# A nanobody against a glycoside hydrolase family 2 domain-containing protein

The target, a glycoside hydrolase family 2 domain-containing protein or possibly one domain of it, had this sequence: MVIKVLAAESDLTAASNVGNATLVRLYNGHSAVSVITRKDSGGNVIGSATVLNGAVEVFEKNATDTLTASAGGASVKVVKIAFTR

The starting binder was a 119-residue nanobody: QVKLQESGGGLVQPGGSLRLSCASSVPIFRFFYMGWYRQAPGKQRELVAGINSEGSTNYADSVKGRFTISRDDAKNTVFLQMNSLTTEDTAVYYCNADSVVGGKYSDYWGQGTQVTVSS

The target site comprised strand residues Val35, Thr37, Lys39, Ser48, Thr68 and Ala69, loop residues Thr13 to Ala15, Ser41 to Val45 and Ser70, and helical Ala74. The nanobody approached it with all three CDR loops and part of its framework. Numbering is sequential along each chain, with no antibody scheme applied.

All structures and binding outcomes here were computed, and none was measured. Each mutant was made from the best design so far, the current lead, and compared with it. Every swap was in the binder.

## The CDR2 and CDR1 surfaces

Tyrosine in place of Ser56 ranked higher than the starting design. Both the old and new CDR2 side chains lay against target Thr13, but a ring probably covered more of that residue than a small serine could. This mutant became the current lead.

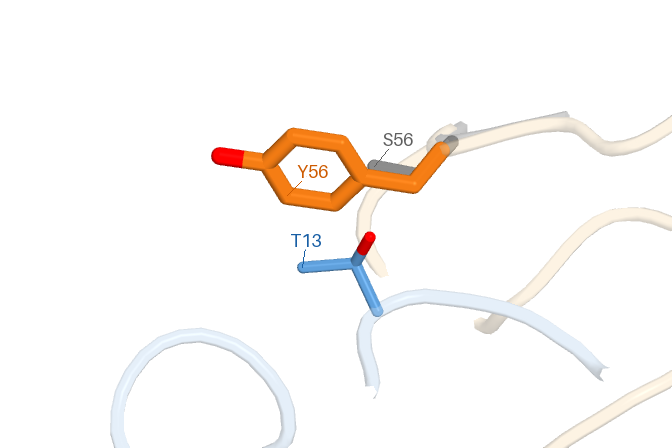
Tyrosine in place of Ser56 beside Thr13, with the old side chain gray, the new one orange and the target blue. Only one of the repeated predictions is pictured each time, with dashes for its possible hydrogen bonds; the discussion ignores those that don't recur across predictions.

Tyrosine in place of Phe32, with asparagine in place of Ser53, was superior by the score. In CDR1, the ring stayed against target Ala69 and Ser70 and gained a hydrogen bond to target Thr68, while position 53 made no lasting contact in either form. The new bond plausibly outweighed lost packing between binder Asn58 and target Ala15, and between binder Asp107 and target Val45. Both swaps were carried forward.

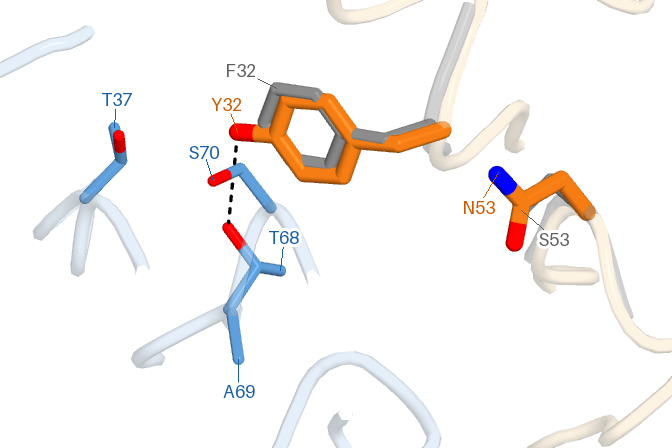
Tyrosine in place of Phe32 and asparagine in place of Ser53, with target Thr37, Thr68, Ala69 and Ser70.

Phenylalanine in place of Tyr32, with valine in place of Tyr33, ranked far lower. Tyr33 had covered target Ala14, Ala15 and Thr68, whereas valine only grazed target Ala69, and Phe32 had no steady partner. Since Phe32 had packed against the target in the starting design, the neighboring ring may have helped to seat it. The lead was retained.

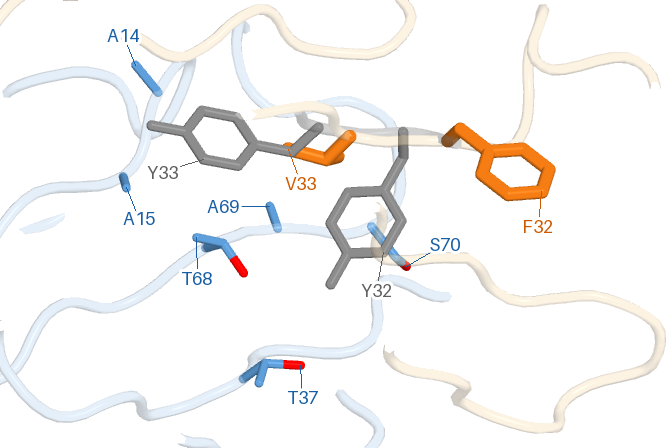
Phenylalanine in place of Tyr32 and valine in place of Tyr33, near target Ala14, Ala15, Thr68 and Ala69.

## CDR3 and the surface around target Lys39

A mutant with serine in place of Asn52, glutamine in place of Asp98 and glutamate in place of Val101 ranked higher. Asp98 had formed a salt bridge with target Lys39. The longer, neutral glutamine lay along that lysine and hydrogen-bonded to both it and target Thr68. Binder Asp107 took up the salt bridge and regained target Val45, and binder Asn58 regained target Ala15.

This richer network probably offset the hydrogen bond to the backbone of target Thr13 that was lost with Asn52. Position 101 had no steady contact before or after. No swap was tested alone, and all three entered the current lead.

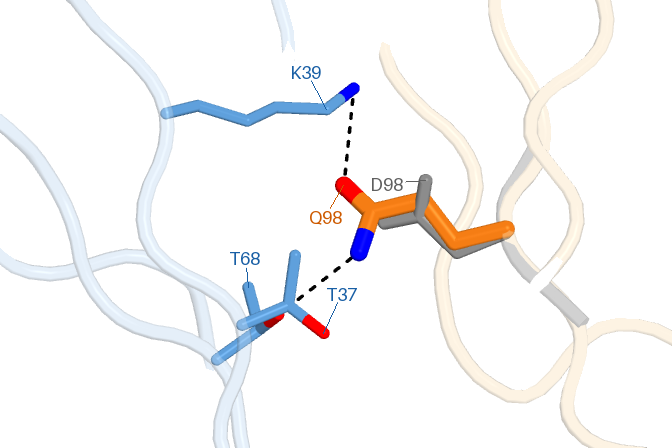
Glutamine in place of Asp98, with target Thr37, Lys39 and Thr68.

Asparagine in place of Val100 left the ranking about level. Either side chain rested on target Val35 and Ser70, suggesting that this spot accepted a modest polar group as well as a hydrophobic one. Binder Tyr32 lost its bond to target Thr68 with no evident penalty, so that bond was apparently not indispensable. Valine stayed.

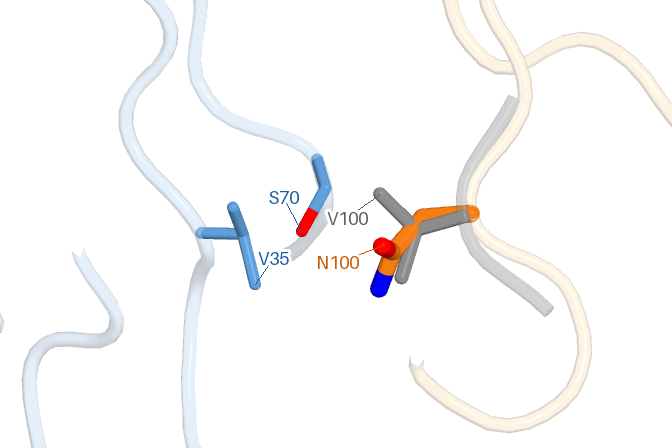
Asparagine in place of Val100, beside target Val35 and Ser70.

Aspartate in place of both Asn58 and Gln98, with asparagine in place of Asp107, was inferior by the score. The salt bridge to target Lys39 moved back from position 107 to 98, and the link from 98 to target Thr68 disappeared. Asp58 held target Ala14 but not Ala15, and binder Tyr32 switched its bond from target Thr68 to Thr37. The lead, with its separate amide and acid at Lys39, seemed better arranged and was kept.

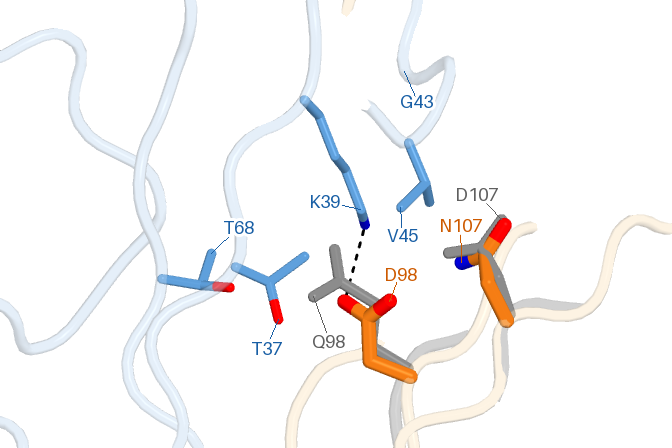
Aspartate in place of Gln98 and asparagine in place of Asp107, near target Lys39, Val45 and Thr68.

With glutamate in place of Ser52 and asparagine in place of Gln98, the mutant fell far below the lead. Asn98, one methylene shorter, still bonded to target Lys39 but neither packed along it nor reached target Thr68. Both CDR1 tyrosines also lost Thr68, and binder Asn58 lost target Ala15. Glu52, like serine, only brushed target Thr13. Short reach at 98 was a plausible cause, though the added charge could have contributed.

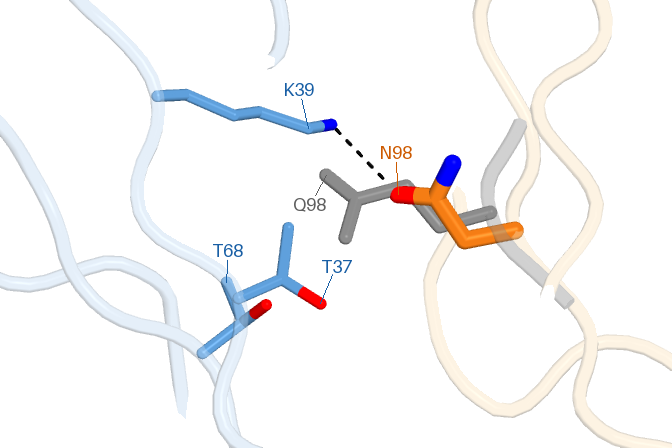
Asparagine in place of Gln98, with target Thr37, Lys39 and Thr68.

## The alanine patches and their neighbors

Proline in place of Tyr33 ranked much lower. It kept target Thr68 but gave up Ala14 and Ala15. Binder Tyr32 lost its Thr68 bond and its contact with target Ala69, and binder Asn58 lost Ala15. This single swap suggested that Tyr33 supported its neighbors as well as covering the alanines, although proline's backbone constraint may also have mattered.

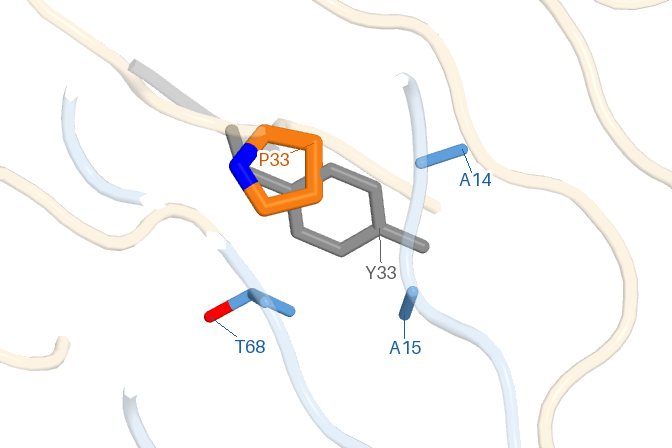
Proline in place of Tyr33, near target Ala14, Ala15 and Thr68.

Glutamate in place of Tyr33, arginine in place of Asn58 and valine in place of Asn96 together scored as far inferior. No reliable complex was predicted, so only the old contacts offered clues. Positions 33 and 58 had rested on target Ala14 and Ala15, whose methyl groups offer nothing to a charge. Valine in CDR3 could not reproduce the hydrogen bond from Asn96 to target Lys39.

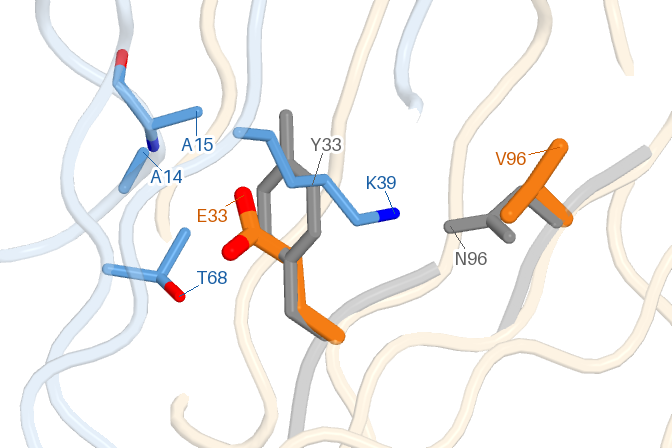
Glutamate in place of Tyr33 and valine in place of Asn96, laid onto the earlier pose near target Ala14, Ala15, Lys39 and Thr68.

Leucine in place of Thr57, histidine in place of Gln98 and arginine in place of Asp107 sent the ranking sharply lower, and the binding geometry became uncertain. Thr57 had only skimmed target Ala14, but the other two residues had engaged target Lys39. Replacing that lysine's acidic partner with a positive charge may have turned attraction into repulsion.

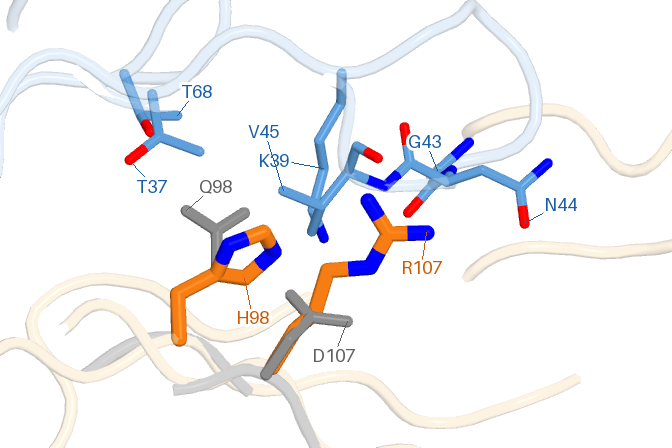
Histidine in place of Gln98 and arginine in place of Asp107, overlaid on the earlier pose near target Lys39, Val45 and Thr68.

The mutant with tryptophan in place of Tyr32, aspartate in place of Tyr33 and proline in place of Thr57 was greatly inferior by the score. Its position on the target was unresolved. A bulkier ring at target Ala69 and Ser70, an acid facing target Ala14 and Ala15, or a stiffened CDR2 could each have been responsible.

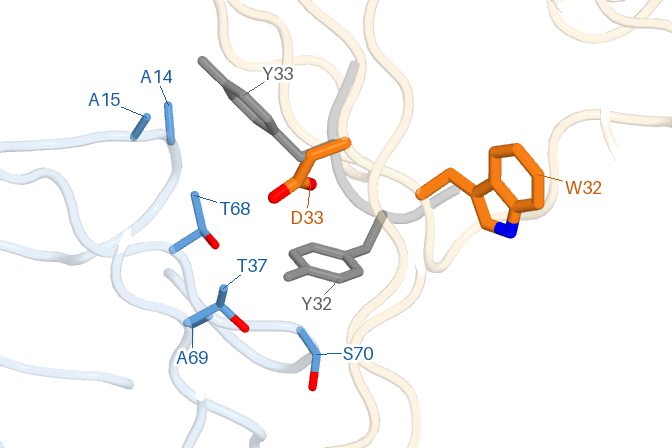
Tryptophan in place of Tyr32 and aspartate in place of Tyr33, set on the earlier pose near target Ala14, Ala15, Thr68 and Ala69.

Serine in place of Tyr32 ranked far lower. It still touched target Ser70 but lost Ala69 and the bond to Thr68. Serine also carries a hydroxyl, so the ring's surface and reach appeared to be what this position needed.

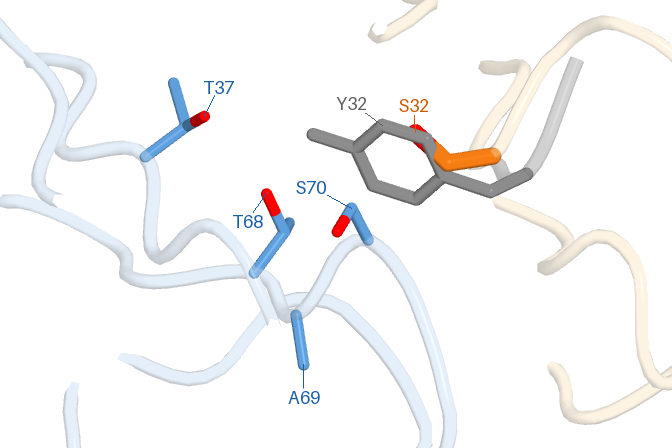
Serine in place of Tyr32, with target Thr37, Thr68, Ala69 and Ser70.

Tryptophan in place of Asn58 scored about the same as the lead. The indole touched target Ala14 but no longer Ala15. Binder Tyr33 gained a hydrogen bond to the Ala15 backbone, while packing on target Thr68 passed from Tyr33 to binder Tyr32. These gains and losses seemed to balance, and asparagine remained.

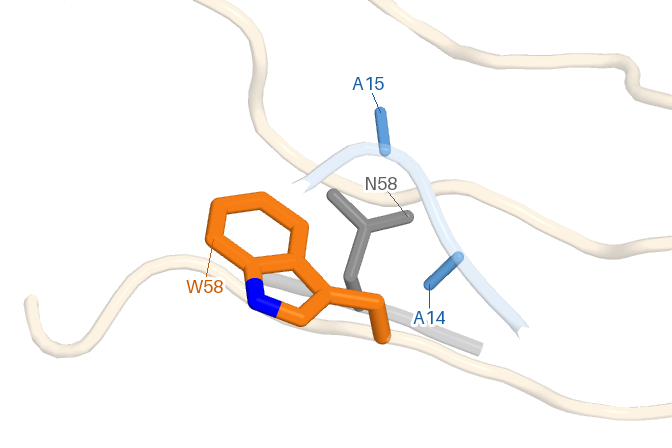
Tryptophan in place of Asn58, beside target Ala14 and Ala15.

Asparagine in place of Tyr32, phenylalanine in place of Tyr33 and glycine in place of Asp107 proved far inferior by the score, with no dependable docking arrangement. The mutant lacked both the ring that had covered target Ala69 and the acid that had paired with target Lys39. The conservative swap at 33 could therefore not be judged separately.

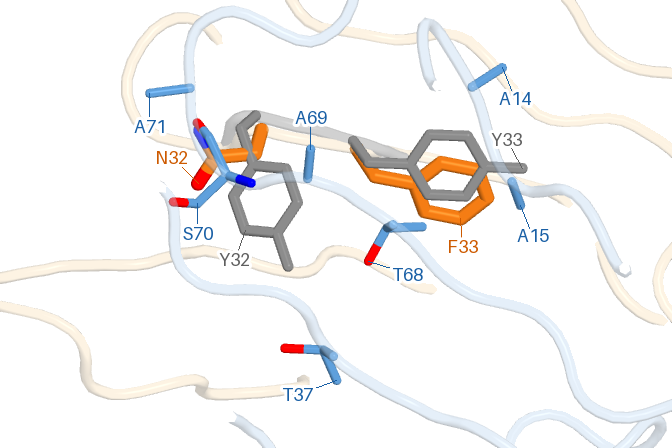
Asparagine in place of Tyr32 and phenylalanine in place of Tyr33, laid onto the earlier pose near target Ala14, Ala15, Thr68 and Ala69.

## Polar contacts and the flanking loops

Serine in place of Thr57, with phenylalanine in place of Asn96, ranked much lower and gave no trustworthy complex. The first swap trimmed a residue that had scarcely met target Ala14. The second seemed the likelier cause, since it replaced a hydrogen-bonding partner of target Lys39 with a bulky nonpolar ring.

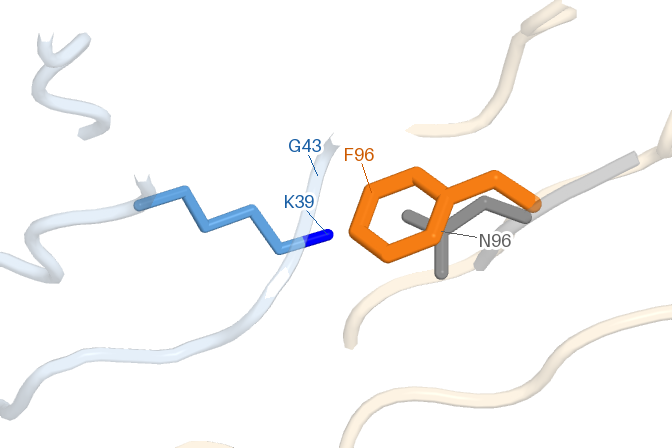
Phenylalanine in place of Asn96, overlaid on the earlier pose with target Lys39 and Gly43.

Serine in place of Tyr56, arginine in place of Gly102 and asparagine in place of Asp107 ranked far beneath the lead, again without a settled binding mode. The swaps undid the earlier gain at target Thr13 and removed the charge that had paired with target Lys39. Gly102 had made no steady contact, although its flexibility may have helped shape CDR3.

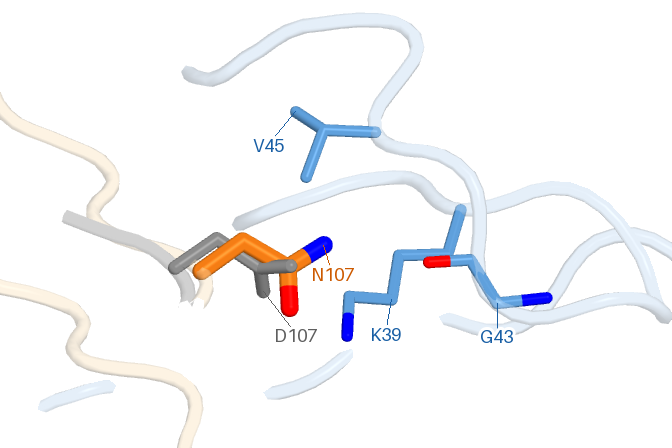
Asparagine in place of Asp107, set on the earlier pose with target Lys39, Gly43 and Val45.

Valine in place of Ser52, with aspartate in place of Asn96, was far inferior by the score. Asp96 turned a hydrogen bond with target Lys39 into a salt bridge, Val52 grazed target Thr13 and Ala14, and binder Tyr56 gained target Ala74. However, binder Tyr32 lost its bond to target Thr68, and binder Tyr33 and Asn58 lost target Ala14 and Ala15, respectively. The new salt bridge apparently could not compensate for a poorer fit elsewhere.

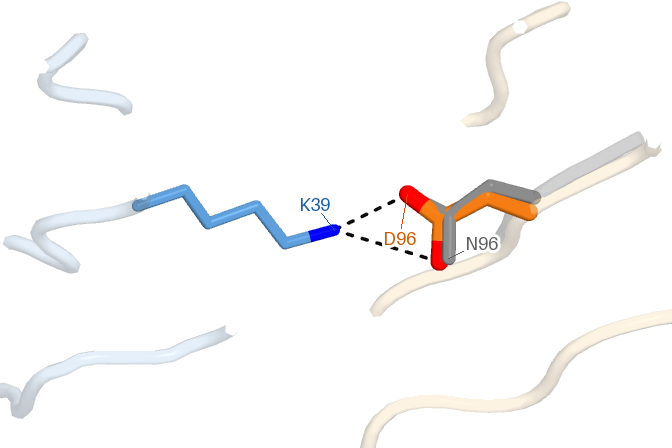
Aspartate in place of Asn96, beside target Lys39.

Arginine in place of both Tyr32 and Tyr105, with aspartate in place of Asn96, ranked far lower, and the complex could not be placed with confidence. Tyr32 had covered target Ala69 and Ser70, and Tyr105 had covered target Thr37 and Val45. Flexible, charged side chains were probably poor substitutes on these uncharged surfaces.

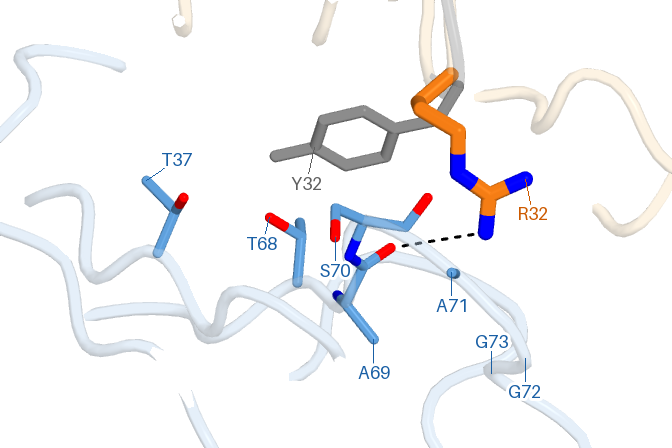
Arginine in place of Tyr32, near target Thr37, Thr68, Ala69 and Ser70.

## What the predictions favored at this site

The best design overall carried Tyr32, Ser52, Asn53, Tyr56, Gln98 and Glu101. It ranked far higher than the starting nanobody and had a confidently predicted interface. Its sequence was: QVKLQESGGGLVQPGGSLRLSCASSVPIFRFYYMGWYRQAPGKQRELVAGISNEGYTNYADSVKGRFTISRDDAKNTVFLQMNSLTTEDTAVYYCNAQSVEGGKYSDYWGQGTQVTVSS

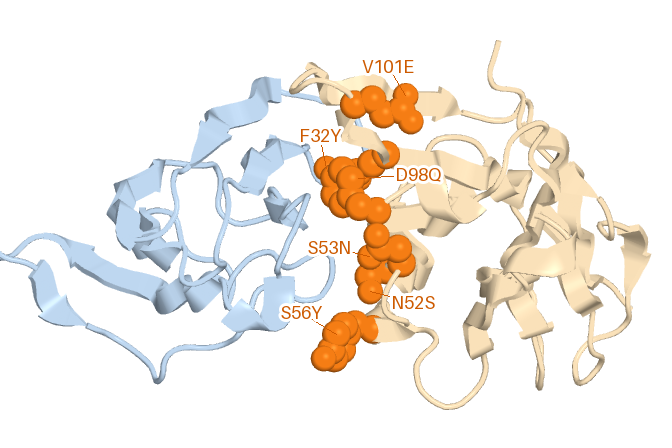
The final complex, with the target pale blue, the binder pale orange and side chains that differ from the start as orange spheres.

The predictions favored aromatic cover over the target's small side chains: binder Tyr32 on Ala69 and Ser70, Tyr33 on Ala14, Ala15 and Thr68, and Tyr56 on Thr13. Single swaps supported each choice. Binder Tyr105 covered target Thr37 and Val45 but was never varied alone. In the framework, Tyr37, Arg45 and Trp109 held the target loop from Gly42 to Asn44 and went untested.

Around target Lys39, the favored arrangement was a small amide at binder position 96, a longer amide at 98 that also reached target Thr68, and an acid at 107, though this evidence came from combined swaps. Position 58 tolerated tryptophan, and position 100 tolerated asparagine.

The predictions argued against removing either CDR1 ring. Less directly, they disfavored charges over the alanine patches, a shorter side chain at 98, loss of the acid at 107, and nonpolar or acidic replacements for Asn96.